The starting design is an antibody Fv modelled against the SWIRM domain of lysine-specific histone demethylase 1 homolog 2 from Arabidopsis thaliana. All structures and binding effects described here are computed predictions, not experimental results.

Target sequence: EKETETEALIALSVGFPIDELLEEEIRAGVVRELGGKEQNDYIVVRNHIVARWRGNVGIWLLKDQIRETVSSDFEHLISAAYDFLLFNGYINFGVSPLFAPY

Starting design: VH: EVQLVQSGAEVKKPGASVKVSCKASGYSFAESVIHWVRQAPGQGLEWIGYINAYTGDKTYRRKFQGRVTMTADTSTSTVYMELSSLRSEDTAVYYCARAIVRPGLMNTLDYWGQGTLVTVSS VL: DVQVTQSPSSLSASVGDRVTITCRSSQSLRNRFGKDQLSWYLHKPGKAPQLLIYEASNRASGVPDRFSGSGSGTDFTLTISSLQPEDFATYYCQQGYELPLTFGQGTKVEIK

Predicted structure:
């Protein structure tokens, strides 16, 4: 809960609204239905990924690292958020996969 | 020169599995992803999923979730796509295709393999 | 999912003809970088597909300048200014804005 709020503030600092999707996220179809539990869970996962990236820039953040800290029940949300953030340059910007932690 | 060379044609019975290989050369494996796309006879192109061969990150199209597995062997610069519980409607030519790992280009398929015909019949 | 629809499904043309193929997307393909995520491919039976155009209007490396792409947002066009014998093939548009990637149904260009 407190960690979720901290991560939301970190995501806000880089342009992601508190408890809302970006227009880009809506257009990219990151969730199947707007509003409700899926959207709220997606946002928690999206903010977590952004916070993880912000906490260790310069090292390639792997999707597997997110799986270590997020329930496997959310696998589709991890993929949706990670791929959106990666494709749009919000994470791993300026870093080669050669600099991944493994 | 970028090349993607796929394994040869396969004939399978319903319920079996198939594993298609795609060997890459001529580029940095770490800075690209491999997408898999298929084309059934008389049909259009259908995306299956992608894998980052270096990191192992992957995303599958929802309809294939649970039946498809993508893996990579960085020592041989080869990616694999395995499709299980085959049905006759899985008969298709399966392609691997490359995209570079850069924002805005990761979904542009700049080089394709020659295709692998998989036939599923009784 | 984003759908893309091509027109026409097939056409017959002679060498030297100007050919246009259209692709319409169910939603805008313009990303946050201002680039339209629309690619065009050429495919001949038994051969690997070949990227012709990416980001709606950029020719891929080695693609002759008779191929051009235009359009933005939801409406896109591939133009072949003077059809050559090697251009008889099936052409596909593809959106790359979101997963799953989706392709048009194809346009078969046949010799008249």
């Amino acid at each position: 809960e407190k960690e979720t709020e901290t991560e939301a503030l970190i995501a806000l600092s880089v342009g992601f609204p508190i408890d809302e999707l970006l227009e880009e996220e809506i257009r990219a179809g990151v969730v199947r239905e707007l509003g409700g539990k899926e959207q709220n869970d997606y946002i928690v996962v999206r903010n977590h990924i952004v916070a993880r990236w912000r906490g260790n820039v310069g090292i390639w953040l792997l999707k597997d690292q997110i799986r270590e800290t997020v329930s496997s029940d959310f696998e589709h949300l991890i993929s949706a958020a990670y791929d959106f953030l990666l494709f749009n340059g919000y994470i791993n910007f300026g870093v080669s996969p050669l600099f991944a932690p493994y | 020169e970028v090349q993607l060379v796929q394994s040869g044609a396969e004939v399978k019975k319903p319920g079996a599995s198939v594993k298609v290989s795609c060997k890459a050369s001529g580029y940095s494996f770490a800075e690209s992803v491999i997408h898999w796309v298929r084309q059934a006879p008389g049909q259009g192109l259908e995306w299956i999923g992608y894998i980052n061969a270096y990191t192992g990150d992957k995303t599958y199209r929802r309809k294939f979730q649970g039946r498809v597995t993508m893996t990579a062997d960085t020592s041989t610069s080869t990616v694999y796509m395995e499709l299980s519980s085959l049905r006759s409607e899985d008969t298709a030519v399966y392609y691997c295709a490359r995209a570079i790992v850069r924002p805005g280009l990761m979904n542009t398929l700049d080089y394709w393999g020659q295709g692998t015909l998989v036939t599923v019949s009784s | 999912d984003v759908q893309v629809t091509q027109s026409p499904s097939s056409l017959s043309a002679s060498v030297g003809d100007r050919v246009t193929i259209t692709c319409r997307s169910s939603q805008s393909l313009r990303n946050r970088f201002g680039k339209d995520q629309l690619s065009w491919y050429l495919h001949k039976p038994g051969k690997a597909p070949q990227l012709l155009i990416y980001e709606a209007s950029n020719r891929a490396s080695g693609v002759p300048d008779r191929f051009s792409g235009s359009g933005s947002g939801t409406d896109f066009t591939l133009t072949i200014s003077s059809l050559q014998p090697e251009d008889f093939a099936t052409y596909y548009c593809q959106q790359g804005y979101e997963l799953p990637l989706t392709f048009g149904q194809g346009t078969k260009v046949e010799i008249k």

H: and L: mark the binder's heavy and light chains, and residues without a prefix belong to the target. Numbering is sequential along each chain and follows no antibody scheme.

Both chains meet on the target helix that carries Asp83, Leu86 and Phe87. H:Tyr50 and H:Thr59 hydrogen-bond to Asp83, while H:Tyr50, H:Met106, H:Asn107 and L:Leu99 gather around Phe87. The heavy chain also reaches Trp60, Lys63 and the loop at Pro97 and Leu98. The light chain covers Glu24, Arg27, Ala28, Asn88 and Tyr90. Each step mutates the reference, meaning the best design so far, and is compared with it.

Q: What does H:Ala30→Trp + H:Tyr50→Val + L:Phe33→Leu do to the starting design?

A: Predicted affinity falls sharply, and the variant cannot be placed reliably on the target. In the reference, H:Ala30 touches Leu98, L:Phe33 touches Asn88, and H:Tyr50 bonds to Asp83 while lying against Phe87. Valine has neither tyrosine's hydroxyl nor its ring, a plausible cost, though any of the three mutations may contribute.

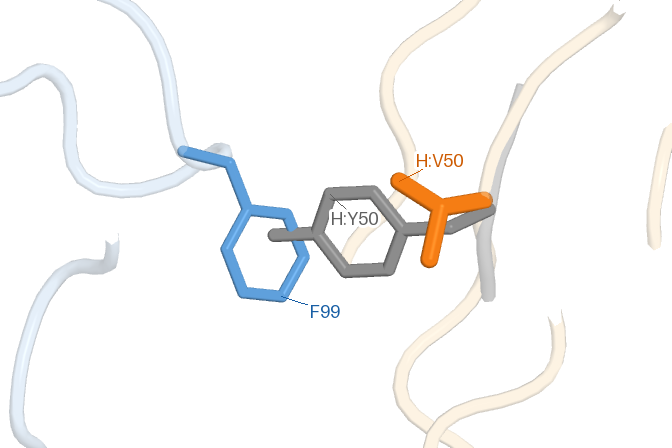
H:Tyr50→Val near Phe99, with the old binder laid onto the new pose, the old side chain gray, the new one orange and the target blue. Dashes in these pictures mark polar contacts in a single prediction; only those that persist from model to model count as bonds in the text.

Q: How does H:Tyr50→Asn + H:Gly104→Phe + H:Asn107→Tyr fare?

A: There is a large fall in predicted affinity, with no dependable pose. All three original residues meet Phe87, H:Gly104 through a backbone hydrogen bond. Asparagine may be too short to replace the tyrosine, and two new rings may crowd CDR-H3.

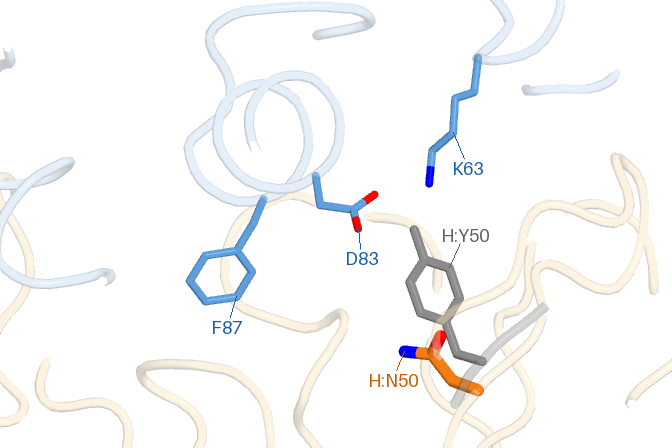
H:Tyr50→Asn with Lys63, Asp83 and Phe87.

Q: What follows from H:Asn107→Leu + L:Arg30→Leu + L:Tyr97→Phe?

A: Predicted affinity holds about level, so the starting design remains the reference. Each replacement keeps its predecessor's role: H:Leu107 lies against Phe87, and L:Phe97 against Arg27 and Ala28. L:Leu30 still bonds to Arg27 through its backbone, which needs no particular side chain.

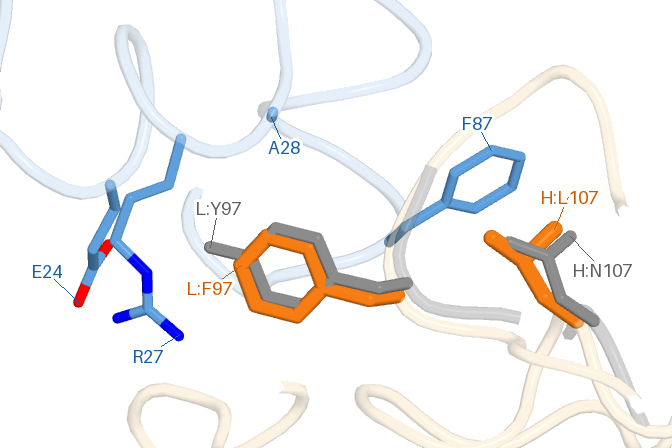
L:Tyr97→Phe and H:Asn107→Leu with Glu24, Arg27, Ala28 and Phe87.

Q: What is the effect of H:Val33→Phe + H:Asn107→Leu + L:Arg30→Leu?

A: Predicted affinity rises sharply, and this variant becomes the reference. In CDR-H1, H:Val33 has no steady contact, whereas phenylalanine reaches Trp60 and Leu86. The two leucines keep the existing contacts and also appear in the neutral previous step. The ring is therefore the likely source of the gain, probably by covering hydrophobic surface beyond valine's reach.

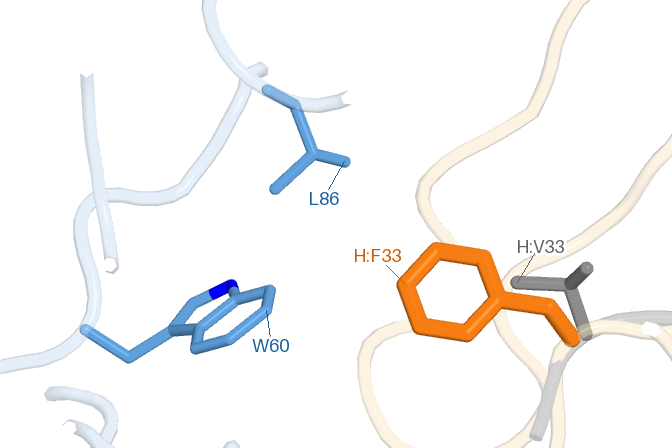
H:Val33→Phe with Trp60 and Leu86.

Q: How does the reference respond to H:Thr59→His + L:Arg32→Gly + L:Tyr97→Arg?

A: Predicted affinity falls steeply, and no trustworthy pose emerges. Glycine removes the CDR-L1 side chain that bonds to Tyr90 and the Asn88 backbone. Histidine may disturb the bonds from H:Thr59 to Lys63 and Asp83, and L:Arg97 puts a positive charge where a ring rests on Arg27. Any of these could be responsible.

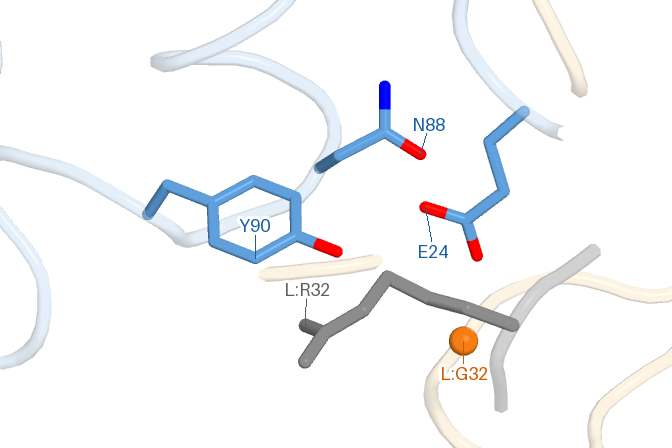
L:Arg32→Gly with Glu24, Asn88 and Tyr90.

Q: What happens with H:Arg102→Glu + L:Tyr97→Phe?

A: A slight rise in predicted affinity carries both mutations forward. Neither arginine nor glutamate at H:102 in CDR-H3 has a lasting target contact, and L:97 in CDR-L3 rests on Arg27 and Ala28 with or without its hydroxyl. The contacts do not explain the gain.

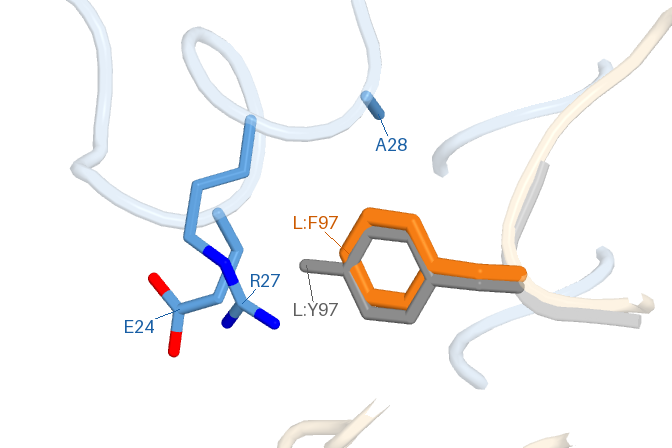
L:Tyr97→Phe with Glu24, Arg27 and Ala28.

Q: Where does H:Tyr50→His + H:Met106→Ile + L:Leu29→Asp lead?

A: Predicted affinity falls far below the reference, and the pose is uncertain. Histidine may not span Asp83 and Phe87 as tyrosine does, and branched isoleucine may fit Leu86 and Phe87 less well than flexible methionine. L:Leu29 only grazes Arg27, so a charge there might act through loop shape.

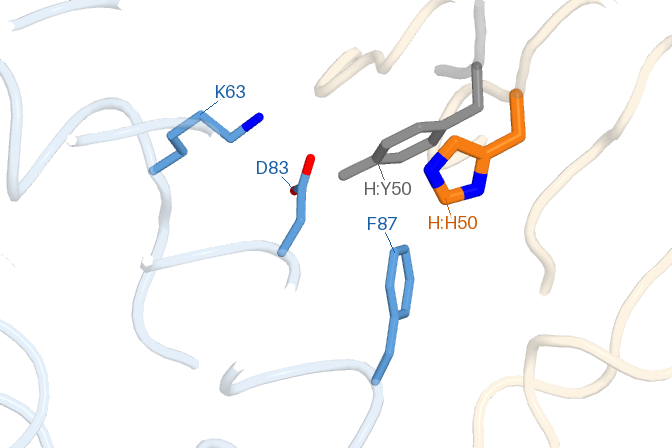
H:Tyr50→His with Lys63, Asp83 and Phe87.

Q: What comes of H:Thr59→Ile + L:Glu98→Ile?

A: Predicted affinity falls. In CDR-H2, H:Ile59 trades hydrogen bonds to Lys63 and Asp83 for nonpolar contact with Asp83 and Phe87, and H:Tyr50 loses its own bond to Asp83. L:98 touches Ala28 either way, so the likelier cost is a carboxylate deprived of polar partners.

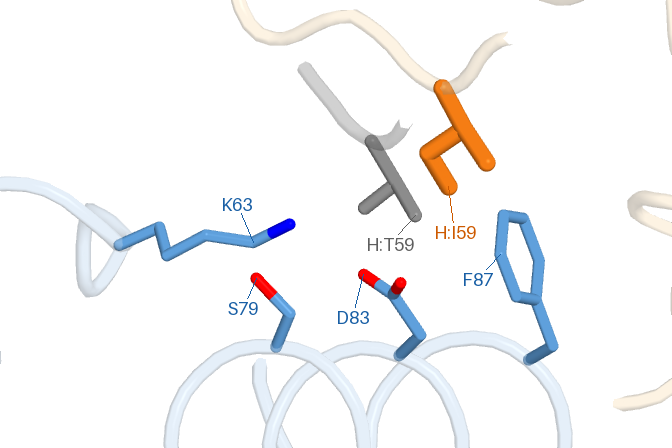
H:Thr59→Ile with Lys63, Ser79, Asp83 and Phe87.

Q: How does H:Ala53→Pro + H:Tyr54→Lys + L:Glu98→Ala compare?

A: Predicted affinity rises a little, making this the reference. H:Lys54 keeps the tyrosine's contact with Pro97 but not Leu98, which H:Glu31 now meets. L:Ala98 still touches Ala28, and H:Phe33 gains contact with Phe87. H:Pro53 has no steady target partner but might stiffen CDR-H2. No single mutation can be credited.

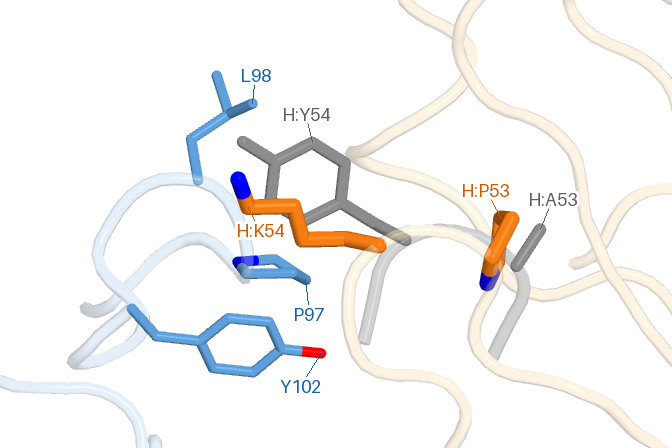
H:Tyr54→Lys and H:Ala53→Pro with Pro97, Leu98 and Tyr102.

Q: What does H:Glu31→Asp + L:Leu30→Arg + L:Phe97→Val bring?

A: It brings a large fall in predicted affinity. Valine gives up the ring's contacts with Glu24, Arg27 and Ala28 and merely brushes Asn88. The shorter H:Asp31 loses a hydrogen bond to Ser96, and L:Arg30 loses the backbone bond to Arg27. Arginine makes that bond in the starting design, so its loss here may follow from the missing ring.

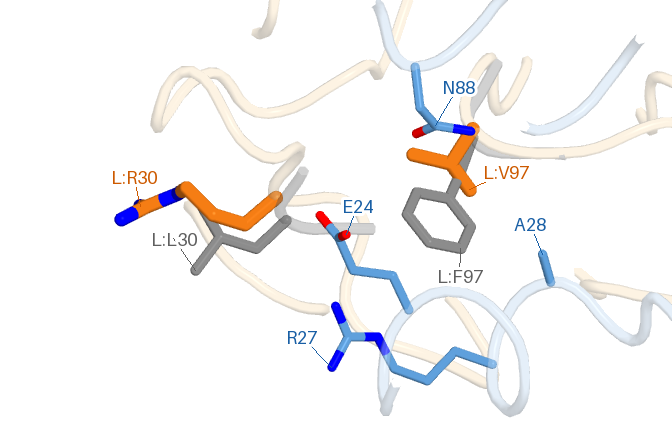
L:Phe97→Val and L:Leu30→Arg with Glu24, Arg27, Ala28 and Asn88.

Q: What results from H:Asn52→Phe + L:Gln27→Trp + L:Asn31→Gln?

A: Predicted affinity is essentially unchanged, and the reference stays. H:Phe52 turns a marginal contact with Trp60 into a firm one, L:Gln31 bonds to the Phe87 backbone, and L:Trp27 lies on Arg27 as glutamine does. Contacts from other residues to Trp60, Leu86 and Pro97 disappear, so gains and losses may cancel.

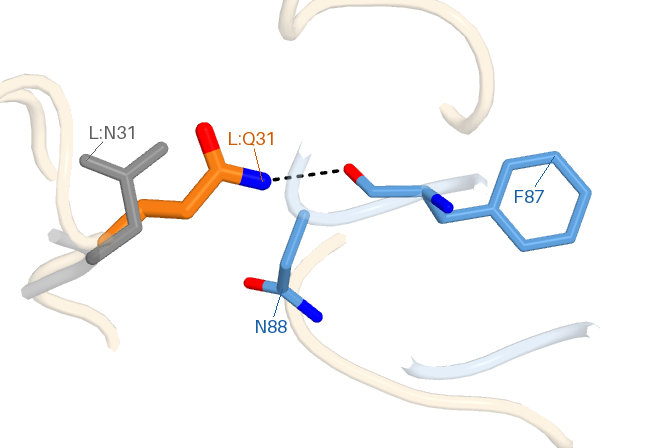
L:Asn31→Gln with Phe87 and Asn88.

Q: How does H:Thr55→Val + L:Phe97→Val + L:Ala98→Gln turn out?

A: Affinity is predicted to fall. H:Val55 keeps the contact with Leu62 and L:Gln98 the one with Ala28, but L:Val97 again leaves Glu24, Arg27 and Ala28. Two losing variants share this valine, which suggests that this helix face needs a larger, flatter side chain.

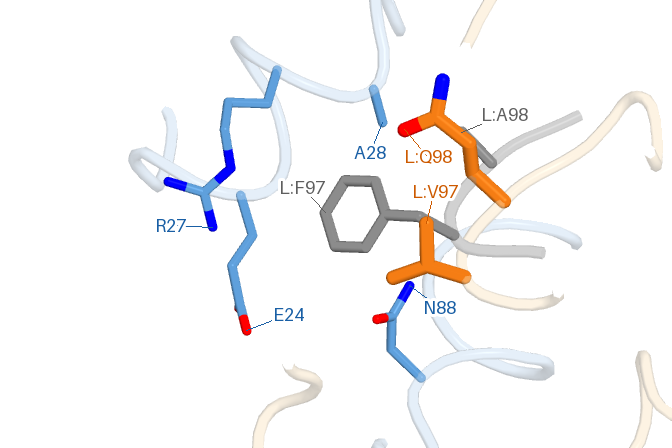
L:Phe97→Val and L:Ala98→Gln with Glu24, Arg27, Ala28 and Asn88.

Q: What about H:Ala30→Thr + L:Leu29→Gln + L:Phe97→Tyr?

A: Predicted affinity falls. L:Tyr97 keeps the ring contacts and adds hydrogen bonds to Arg27 and the Glu24 backbone, while the other two positions stay marginal. Nearby, L:Arg32 loses bonds to Glu24 and Gly89 and gains one to Asn88. The cause is unclear, but added hydrogen bonds do not always repay the cost of taking polar groups out of water.

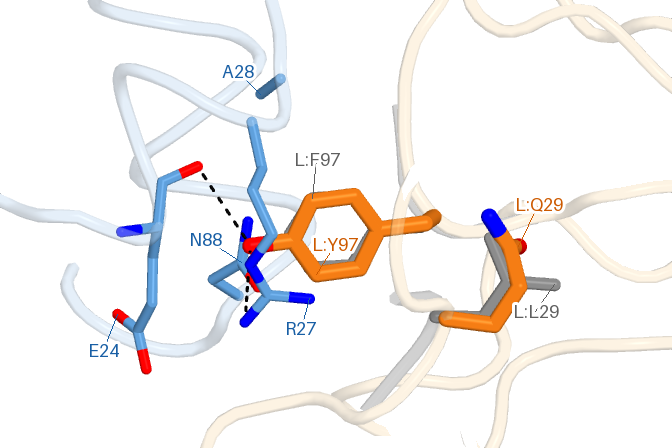
L:Phe97→Tyr and L:Leu29→Gln with Glu24, Arg27, Ala28 and Asn88.

Q: What is the outcome of H:Ala30→Tyr + H:Glu31→Tyr + L:Gln27→Glu?

A: The outcome is a fall in predicted affinity. Both CDR-H1 tyrosines lean on Leu98, but the bond from H:Glu31 to Ser96 is gone. L:Glu27 touches Arg27 without forming a salt bridge, and L:Arg32 and L:Phe33 stop packing against Asn88. The extra aromatic surface apparently fails to offset these losses.

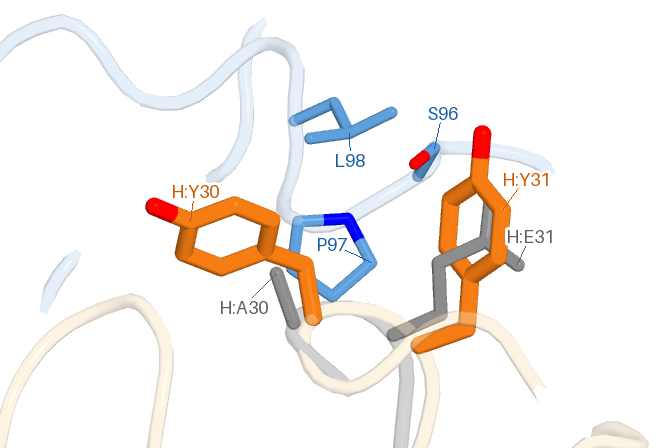
H:Glu31→Tyr and H:Ala30→Tyr with Ser96, Pro97 and Leu98.

Q: How does the design take H:Thr55→Phe + H:Lys58→Asp + L:Arg32→Ile?

A: Predicted affinity falls by a wide margin. H:Phe55 extends from Leu62 to Ala100 and Tyr102, and H:Asp58 adds a salt bridge to Arg67. L:Ile32, however, sits against Glu24, Asn88 and Tyr90 without arginine's hydrogen bonds to Glu24, Gly89 and Tyr90. Losing that polar network is a plausible cause, though it is not isolated.

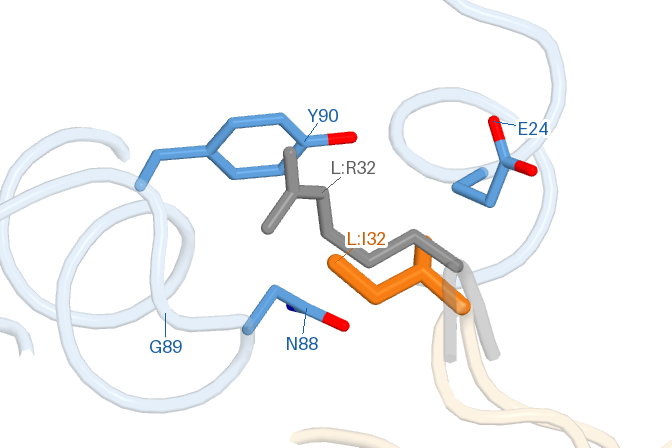
L:Arg32→Ile with Glu24, Asn88, Gly89 and Tyr90.

Q: What does H:Asn52→Leu + H:Lys54→Tyr + L:Asn58→Thr do?

A: Predicted affinity rises slightly, and all three mutations enter the reference. H:Leu52 settles against Trp60 and Pro97, which asparagine only skims, and H:Tyr54 regains Leu98 alongside Pro97. L:58 in CDR-L2 has no steady contact in either form. Better cover of this nonpolar patch may explain the gain, even though H:Phe33 lets go of Trp60.

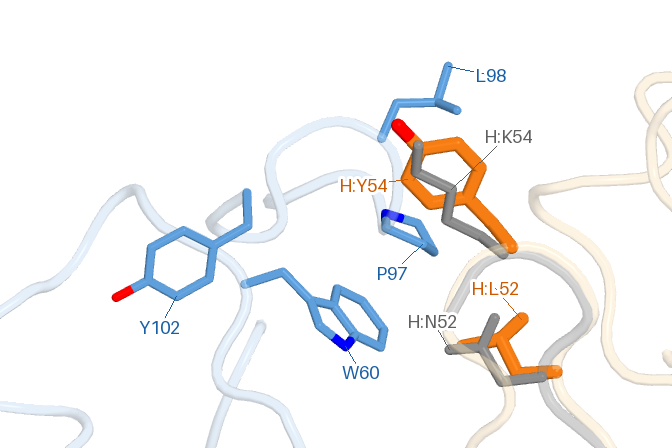
H:Lys54→Tyr and H:Asn52→Leu with Trp60, Pro97, Leu98 and Tyr102.

Q: How does H:Glu31→Met + H:Leu52→Phe + L:Leu99→Trp perform?

A: Predicted affinity falls. H:Met31 loses the bond to Ser96, while H:Phe52 keeps leucine's partners. L:Trp99 bonds to Asp83 and reaches Ala80 but leaves Phe87, and H:Phe33 loses both Leu86 and Phe87. The bulky indole may be disturbing the fit around the central helix.

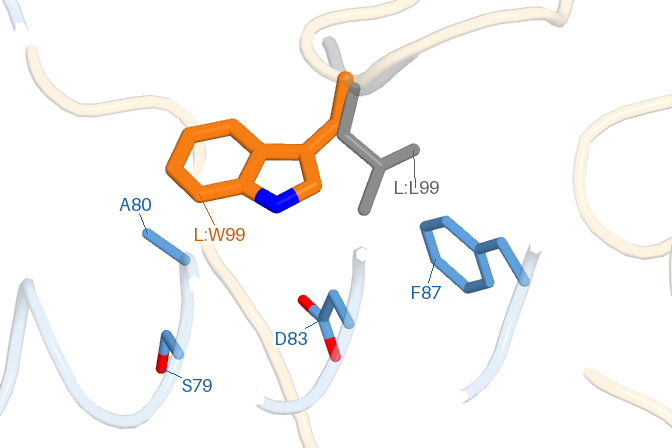
L:Leu99→Trp with Ser79, Ala80, Asp83 and Phe87.

Q: What follows H:Tyr54→Gly + H:Val101→Leu + H:Leu107→Lys?

A: Predicted affinity stays about the same, and the reference is kept. Glycine gives up most of the contact with Pro97 and Leu98, but H:Leu101 reaches Trp60 and Pro97 where valine has no steady partner, perhaps compensating. H:Lys107 still lies against Phe87, presumably through the hydrocarbon part of its side chain.

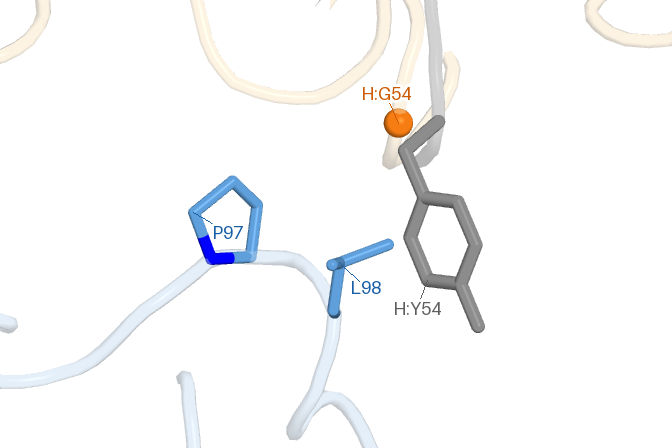
H:Tyr54→Gly with Pro97 and Leu98.

Q: What happens with H:Thr59→His + L:Arg32→Asn + L:Phe97→Arg?

A: Predicted affinity falls sharply. H:His59 bonds to Ser79 and Asp83 but no longer to Lys63. L:Asn32 still hydrogen-bonds to Asn88 and Tyr90 but lacks arginine's packing against them. L:Arg97 exchanges the ring contacts for a salt bridge to Glu24 and a bond to Asn88, with its charge close to Arg27. Lost packing and repulsion probably outweigh the new polar contacts.

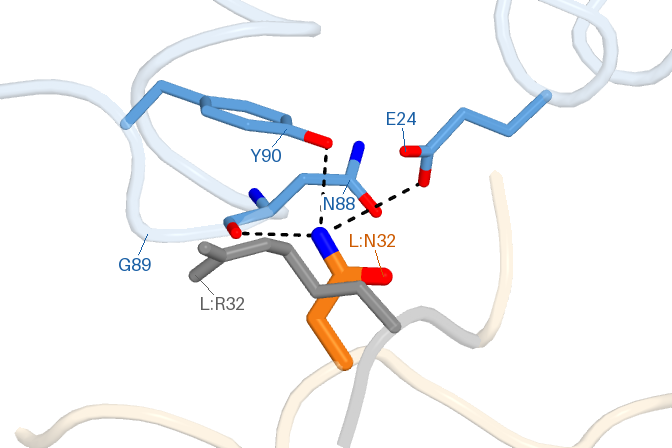
L:Arg32→Asn with Glu24, Asn88, Gly89 and Tyr90.

The best design in the series is the reference formed by H:Asn52→Leu + H:Lys54→Tyr + L:Asn58→Thr. Its predicted affinity is far above that of the start, and its interface is modelled with confidence. Relative to the start, it carries H:Val33→Phe + H:Asn52→Leu + H:Ala53→Pro + H:Arg102→Glu + H:Asn107→Leu + L:Arg30→Leu + L:Asn58→Thr + L:Tyr97→Phe + L:Glu98→Ala.

Final design: VH: EVQLVQSGAEVKKPGASVKVSCKASGYSFAESFIHWVRQAPGQGLEWIGYILPYTGDKTYRRKFQGRVTMTADTSTSTVYMELSSLRSEDTAVYYCARAIVEPGLMLTLDYWGQGTLVTVSS VL: DVQVTQSPSSLSASVGDRVTITCRSSQSLLNRFGKDQLSWYLHKPGKAPQLLIYEASTRASGVPDRFSGSGSGTDFTLTISSLQPEDFATYYCQQGFALPLTFGQGTKVEIK

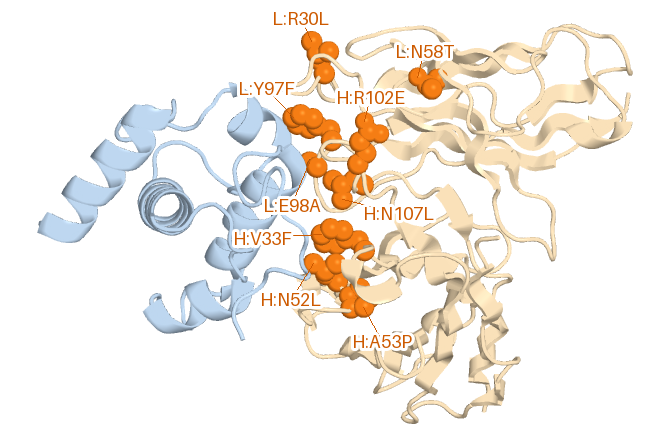
The whole final complex, with the target pale blue, the binder pale orange and the side chains that differ from the start as orange spheres.

Against this target, the predictions favor hydrophobic cover of Leu86 and Phe87 together with polar partners for Asp83 and Lys63. Phenylalanine at H:33 accompanies the largest gain and joins H:Met106, H:Leu107 and L:Leu99 around Phe87. H:Tyr50 supplies both a ring and a hydroxyl, and the small, polar H:Thr59 links Lys63 and Asp83.

On the flanks, they favor phenylalanine at L:97 against Glu24, Arg27 and Ala28, and arginine at L:32, which both packs and hydrogen-bonds at Asn88 and Tyr90. More weakly, they support leucine at H:52 for Trp60 and Pro97, and glutamate at H:31 to reach Ser96. H:54 and H:107 appear to tolerate quite different side chains.

The predictions disfavor replacing H:Tyr50, H:Thr59 or L:Arg32, putting valine or arginine at L:97, and enlarging L:99 to tryptophan, although each warning rests on mutations made in combination. Across the series, a new hydrogen bond or salt bridge does not rescue predicted affinity when these established contacts are lost.